# Fitting a minibinder to the helical face of FlgC

A tyrosine stands on one helix of our target, a broad aromatic ring among methionines and charged side chains. The target is FlgC, a rod protein of the flagellar basal body, from Clostridiaceae. All the structures and binding effects here were inferred by computation, and none was observed in an experiment.

The target sequence: MLNNAFRSMRISASGLAAERMRMDLISSNIANYNSIKTDTTDAYKRKIAVFQEHLDRSMSGLNKFKGVKVSKIMEDNSPSKMILDPTHPYANEEGFVEGSNVNILNEMAEMILATRSYESNADNFNANKQMFMKALEIGK

The starting minibinder, 82 residues long: MDKELEELADEIFELLIDMVKKNPKDKRLKQKLKAFLRIAISQNVKMSDFLVEEYKELMGDDDDDDEDNDEILERWEKLKKK

That tyrosine is Y118. The binder's first helix ran along the target from I104 to E119, while its second lay against the stretch from R20 to N34 and also reached M108 and Y118. Each step mutated the binder and compared the variant with the parent, the top-ranked design at that moment.

## The nonpolar patch and its borders

Step 1, L5M+A9Y+Q43M, ranked far worse than the starting design. In the parent, L5 rested against the target's I104, L105 and M108, and A9 only grazed M108. On the second helix, Q43 leaned on the target's Y33 and hydrogen-bonded to N34. The variant could not be placed reliably, so we had no new contacts to read. Tyrosine may have crowded the space beside M108, but any of the three mutations could have been responsible.

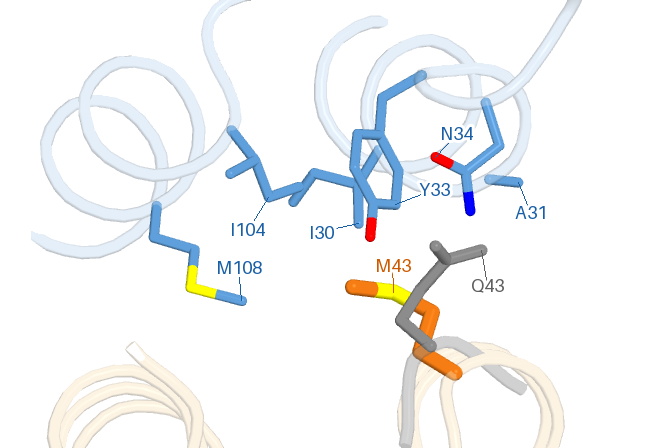
Q43M near the target's I30, Y33 and N34, with the old side chain in gray, the new one in orange and target residues in blue. These views use one predicted model apiece and draw its polar contacts as dashes; some don't hold up in repeat predictions, and the text doesn't count them.

Step 2, E4P+E11R+I39V, also scored far below the parent, and its placement was uncertain. The binder's E4 had touched the target's L105, E11 had formed a salt bridge with R116, and I39 had sat against S27, I30 and A31. Proline can disturb a helix, arginine would face a like charge, and valine offers less nonpolar surface. Each was a plausible cost, and this step could not separate them.

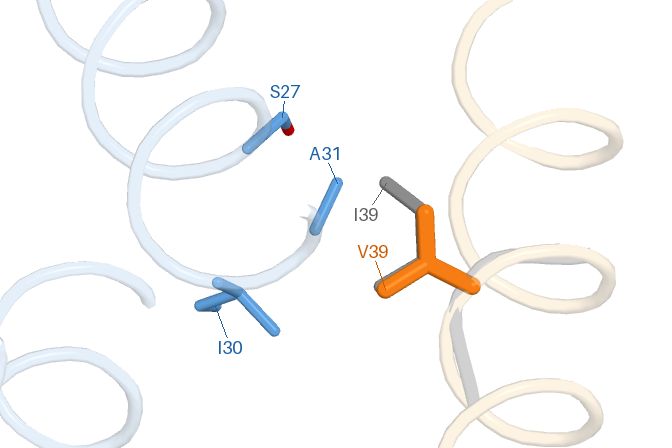
I39V laid onto the parent's pose, beside the target's S27, I30 and A31.

Step 3 made I39S alone, and it ranked far worse. A small polar side chain replaced the isoleucine that had covered the target's S27, I30 and A31, and no dependable binding arrangement emerged. This parent apparently relied on that nonpolar contact to seat its second helix.

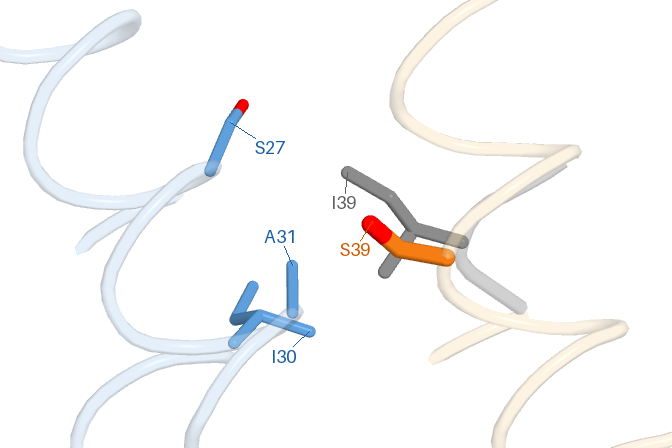
I39S with the target's S27, I30 and A31.

In step 4, L5F scored far below the parent. Leucine had fitted against the target's I104, L105 and M108, whereas the phenylalanine variant found no convincing position. Both side chains are hydrophobic, so the difficulty was probably shape: a rigid, flat ring may not settle where a branched aliphatic chain did.

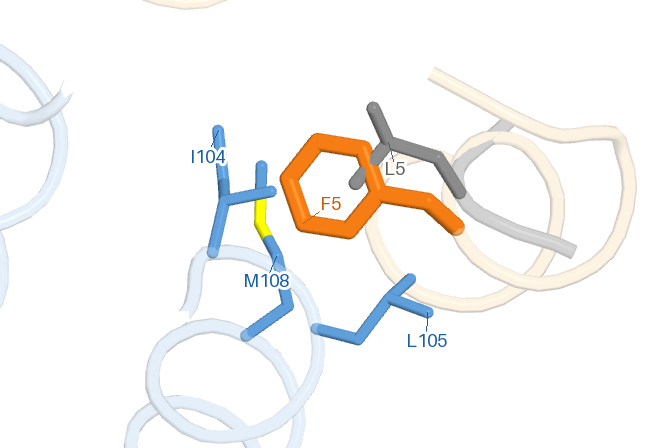
L5F superimposed on the parent's pose, near the target's I104, L105 and M108.

Step 5, L5F+A9L+I12F, ranked far worse too. It enlarged three binder side chains around the target's M108, including I12, which had also touched M111 and I112. The complex was again uncertain. Since L5F had produced such a drop by itself, we learned little about the other two, except that they did not rescue it.

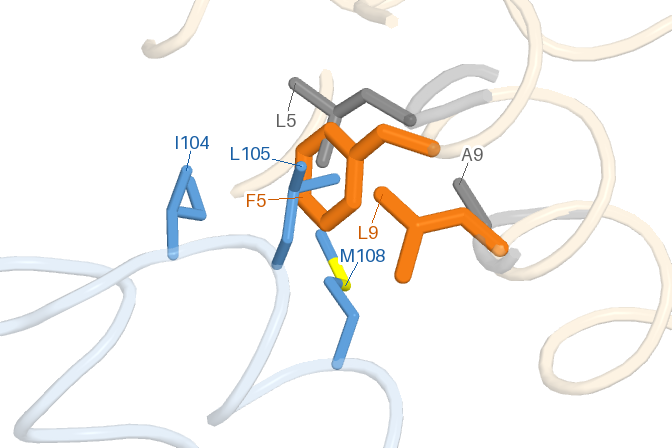
L5F and A9L laid onto the parent's pose, with the target's I104, L105 and M108.

With E11L, step 6 scored far below the parent. The binder's glutamate had done two jobs, laying its carbon chain against the target's I112 and pairing its charge with R116. Leucine could supply only the first, and the binder lost its well-defined placement. That suggested the salt bridge mattered at this border of the patch.

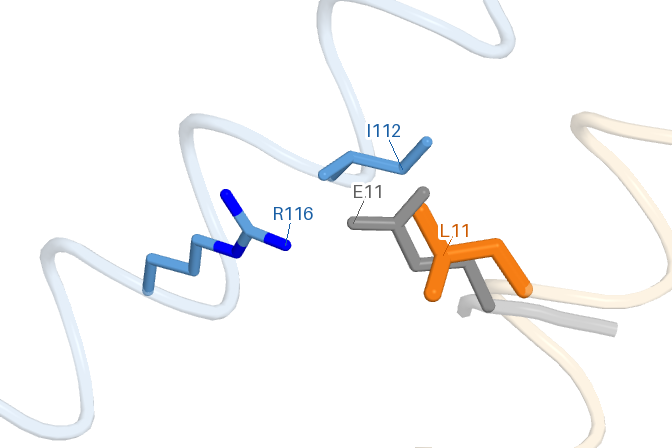
E11L beside the target's I112 and R116.

Step 7, E11L+I12V+L16V, ranked far worse, with no trustworthy model of the complex. Besides removing the same charge, it shortened the binder's I12, in the middle of the patch, and L16, which had just brushed the target's M23 and T115. E11L could account for the result, leaving the effect of the valines unknown.

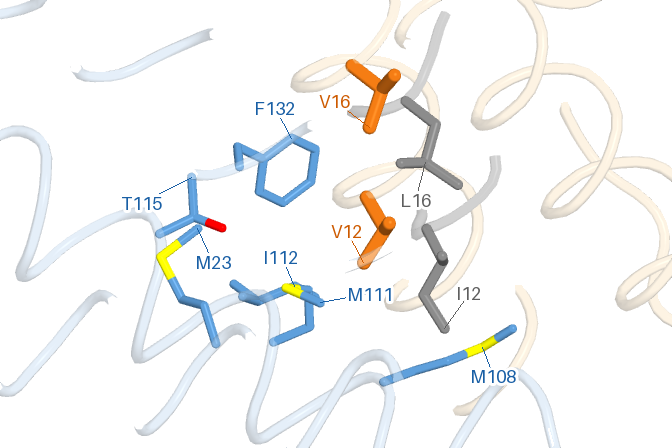
I12V and L16V among the target's M23, M108, M111, I112 and T115.

Step 8, I39M, scored far below the parent. Methionine kept the binder position nonpolar, but it is longer and more flexible than isoleucine, and the variant had no reliable seat on the target. For this parent, hydrophobicity alone did not seem enough opposite S27, I30 and A31. After eight steps, the starting design was still the parent.

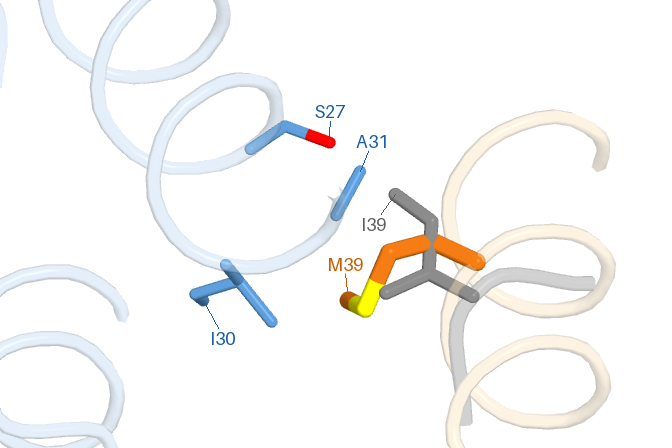
I39M facing the target's S27, I30 and A31.

## Around R20, D24 and Y118

Step 9, R28W, ranked far better than the parent. The binder's arginine, on the second helix, had stood close to the target's R20, one positive charge beside another. Tryptophan removed that pairing and laid its ring against R20, M23 and Y118. An indole suits such surroundings, since it can lie along an arginine and meet both a methionine and another aromatic ring.

The neighboring binder residues responded as well. K22 gained a salt bridge to the target's D123, N23 a hydrogen bond to N126, and D26 a salt bridge to R20. Relief of repulsion and added packing probably both contributed to the predicted gain in binding. The R28W variant became the parent.

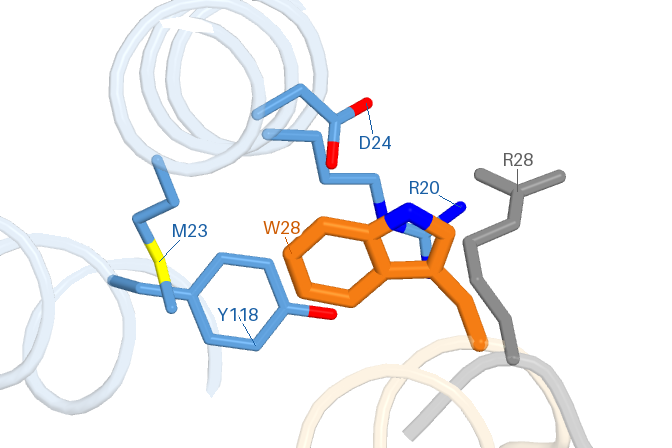
R28W with the target's R20, M23, D24 and Y118.

In step 10, K32Q ranked about level with this parent and was not kept. One helical turn from W28, the binder's lysine had made a salt bridge with the target's D24 and a hydrogen bond with S27. Glutamine hydrogen-bonded to D24 instead. A neutral polar partner appeared to serve that aspartate about as well as a charged one.

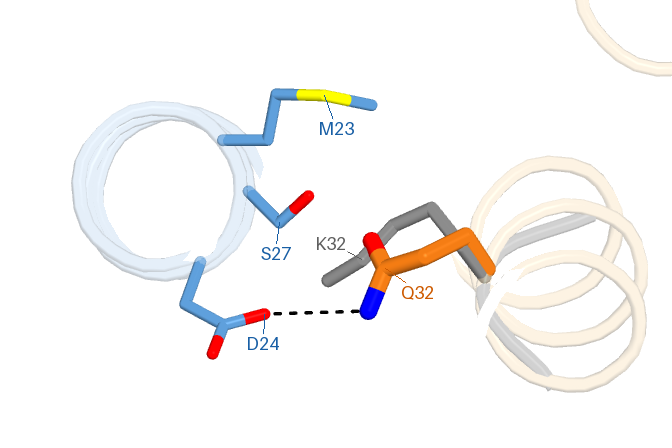
K32Q near the target's M23, D24 and S27.

## Opposite M108, M111 and I112

Step 11, I12P, scored far below the parent. Proline still touched the target's M111 and I112 but no longer reached M108. The binder's A9 now met M108 and F36 met M111, while N23 lost its hydrogen bond to N126. These modest shifts hardly explained so large a drop. The likelier cause was the backbone, because proline lacks the amide hydrogen needed in the middle of a helix.

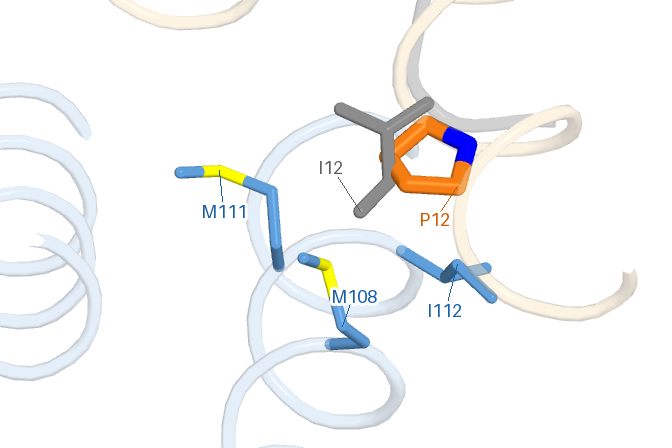
I12P against the target's M108, M111 and I112.

Step 12, I12R, likewise ranked far worse, and this time the binder could not be placed with any certainty. Isoleucine had been nestled among the target's M108, M111 and I112. Arginine would bring a long, charged side chain into that oily patch, where it would probably shed water without finding a partner.

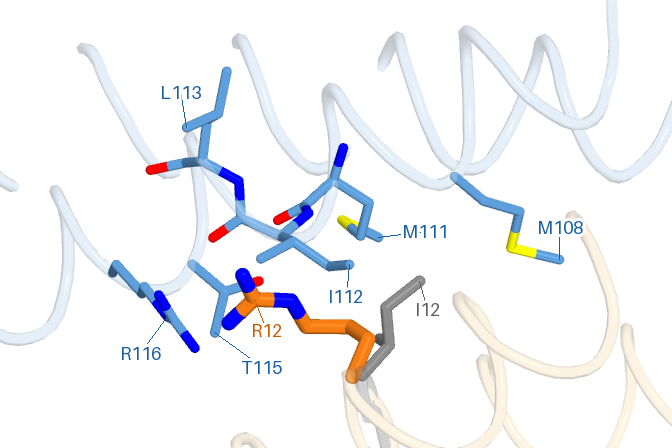
I12R laid onto the parent's pose, among the target's M108, M111, I112 and R116.

Step 13, I12V, scored about the same as the parent, which stayed in place. Valine kept the target's M111 and I112 and gave up M108, which the binder's A9 picked up. The bond from N23 to the target's N126 disappeared. Proline had caused these same changes, so they were unlikely to be the reason for its poor ranking. Position 12 evidently accepted a slightly smaller nonpolar residue that left the helix intact.

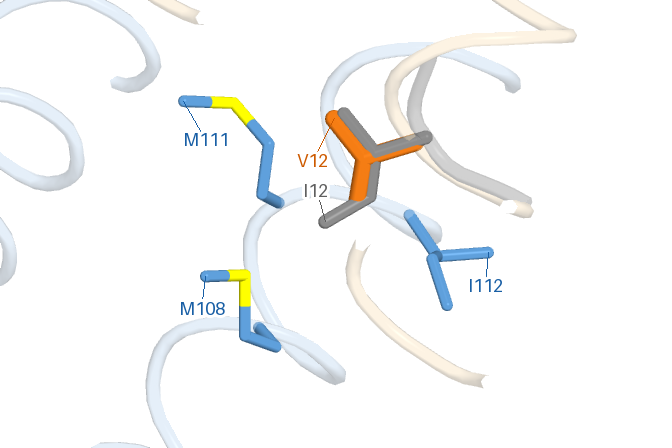
I12V with the target's M108, M111 and I112.

## Toward Y33 and E119

Step 14, M1S+M19L+Q43L, ranked better than the parent. At the binder's N terminus, methionine had rested on the target's L105, which serine scarcely reached. On the first helix, L19 kept the contacts M19 had made with T115, Y118 and E119. On the second, Q43 had hydrogen-bonded to the target's N34 and the backbone of A31, and leucine exchanged those bonds for nonpolar contact with I30 and Y33.

That exchange was an appealing explanation, since hydrogen bonds at an exposed edge compete with water, while leucine can shield hydrophobic surface. But none of the three mutations was tested alone, so the credit stayed with the set. All three joined R28W in the new parent.

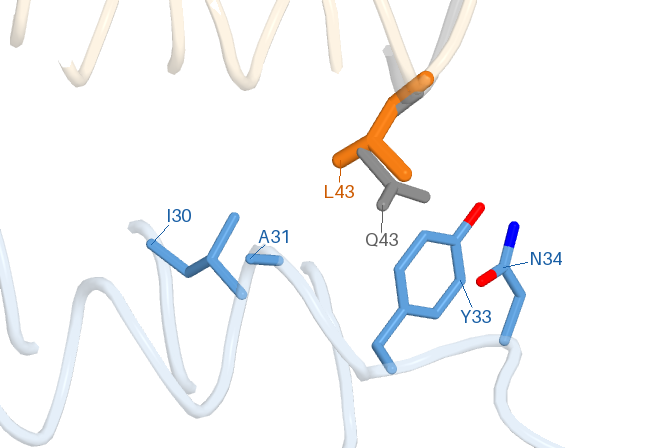
Q43L beside the target's I30, A31, Y33 and N34.

Step 15, L8Q+L19F+L29V, scored below that parent and was dropped. The binder's L8 had lain against the target's L105 and M108. Glutamine kept both, reached I112 and hydrogen-bonded to the backbone of L105. F19 shifted from T115 toward A122 while retaining Y118 and E119, and V29 touched Y118 as leucine had. The bond between the binder's N23 and the target's N126 was lost.

So new contacts did not guarantee a better ranking. A polar amide in the nonpolar patch may have been costly, though either mutation beside Y118 could also have worsened the fit.

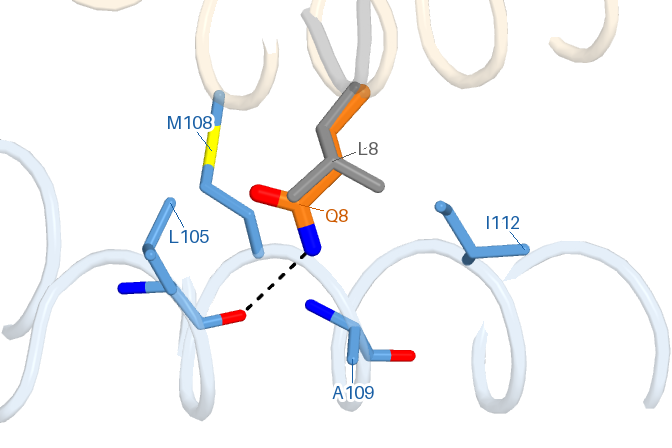
L8Q near the target's L105, M108, A109 and I112.

Step 16, D18R+I39S+N44G, ranked about even with the parent and was not adopted. The binder's D18 had no lasting target contact, whereas R18 formed a salt bridge with E119. S39 only skimmed the target's I30 and A31, and loop position 44 stayed clear of the target with either residue. The binder's W28 gained a hydrogen bond to D24, and L43 moved from I30 to I104. Hydrogen bonds from N23 to the target's N126 and from D26 to Y118 were lost.

Recall that I39S alone had scored far below the starting design. Perhaps the interface was now anchored well enough elsewhere to tolerate it, or perhaps the accompanying mutations compensated.

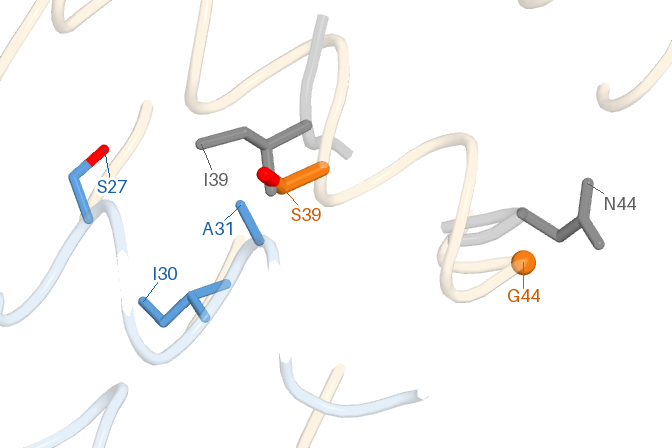
I39S and N44G, with the target's S27, I30 and A31.

Step 17 made D18R by itself, and it scored on a par with the parent, which was retained. Arginine again reached from the first helix to the target's E119, where aspartate had made no steady contact. The binder's K22 already paired with that glutamate, so another exposed salt bridge may have had little to add. This also made D18R a less likely explanation for the tolerance of serine in step 16.

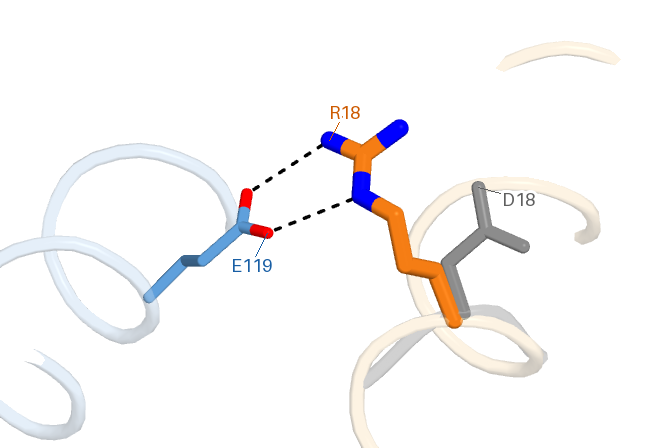
D18R and the target's E119.

## The whole interface

The best design was the one from step 14, carrying M1S+M19L+R28W+Q43L. It ranked far better than the start, and its interface was predicted with confidence.

Its sequence: SDKELEELADEIFELLIDLVKKNPKDKWLKQKLKAFLRIAISLNVKMSDFLVEEYKELMGDDDDDDEDNDEILERWEKLKKK

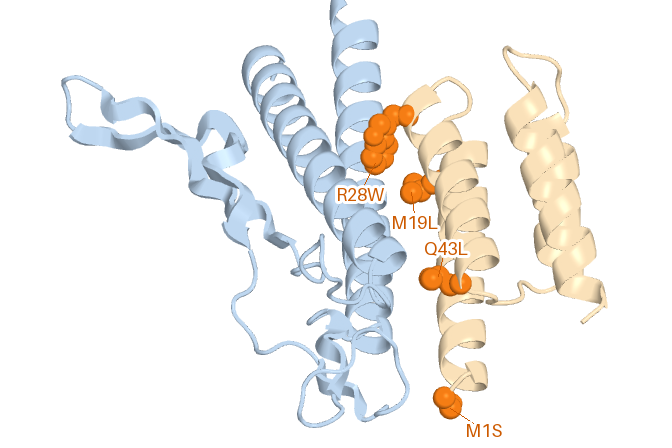
The final complex, with the target in pale blue, the binder in pale orange and the side chains that differ from the start as orange spheres.

What did this target ask of a binder? The predictions favored aliphatic side chains at binder positions 5, 8 and 12, which with F36 covered the target's patch of I104, L105, M108, M111 and I112. Valine could stand in at position 12. Beside the patch, they favored glutamate at position 11, facing the target's R116.

The clearest predicted gain came from tryptophan at binder position 28, against the target's R20, M23 and Y118. Leucines at 19 and 29 also flanked that tyrosine, while the binder's K22, D26 and K32 met complementary charges, though glutamine served about equally at 32. Toward the target's I30 and Y33, the favored design had isoleucine at 39 and leucine at 43. The isoleucine mattered most clearly in the starting design, and the leucine was supported only as part of a set.

The predictions argued against a positive charge at position 28 beside the target's R20, proline or arginine at 12, and, at least in the starting design, phenylalanine at 5 or leucine at 11. They gave no reward for an extra salt bridge to E119.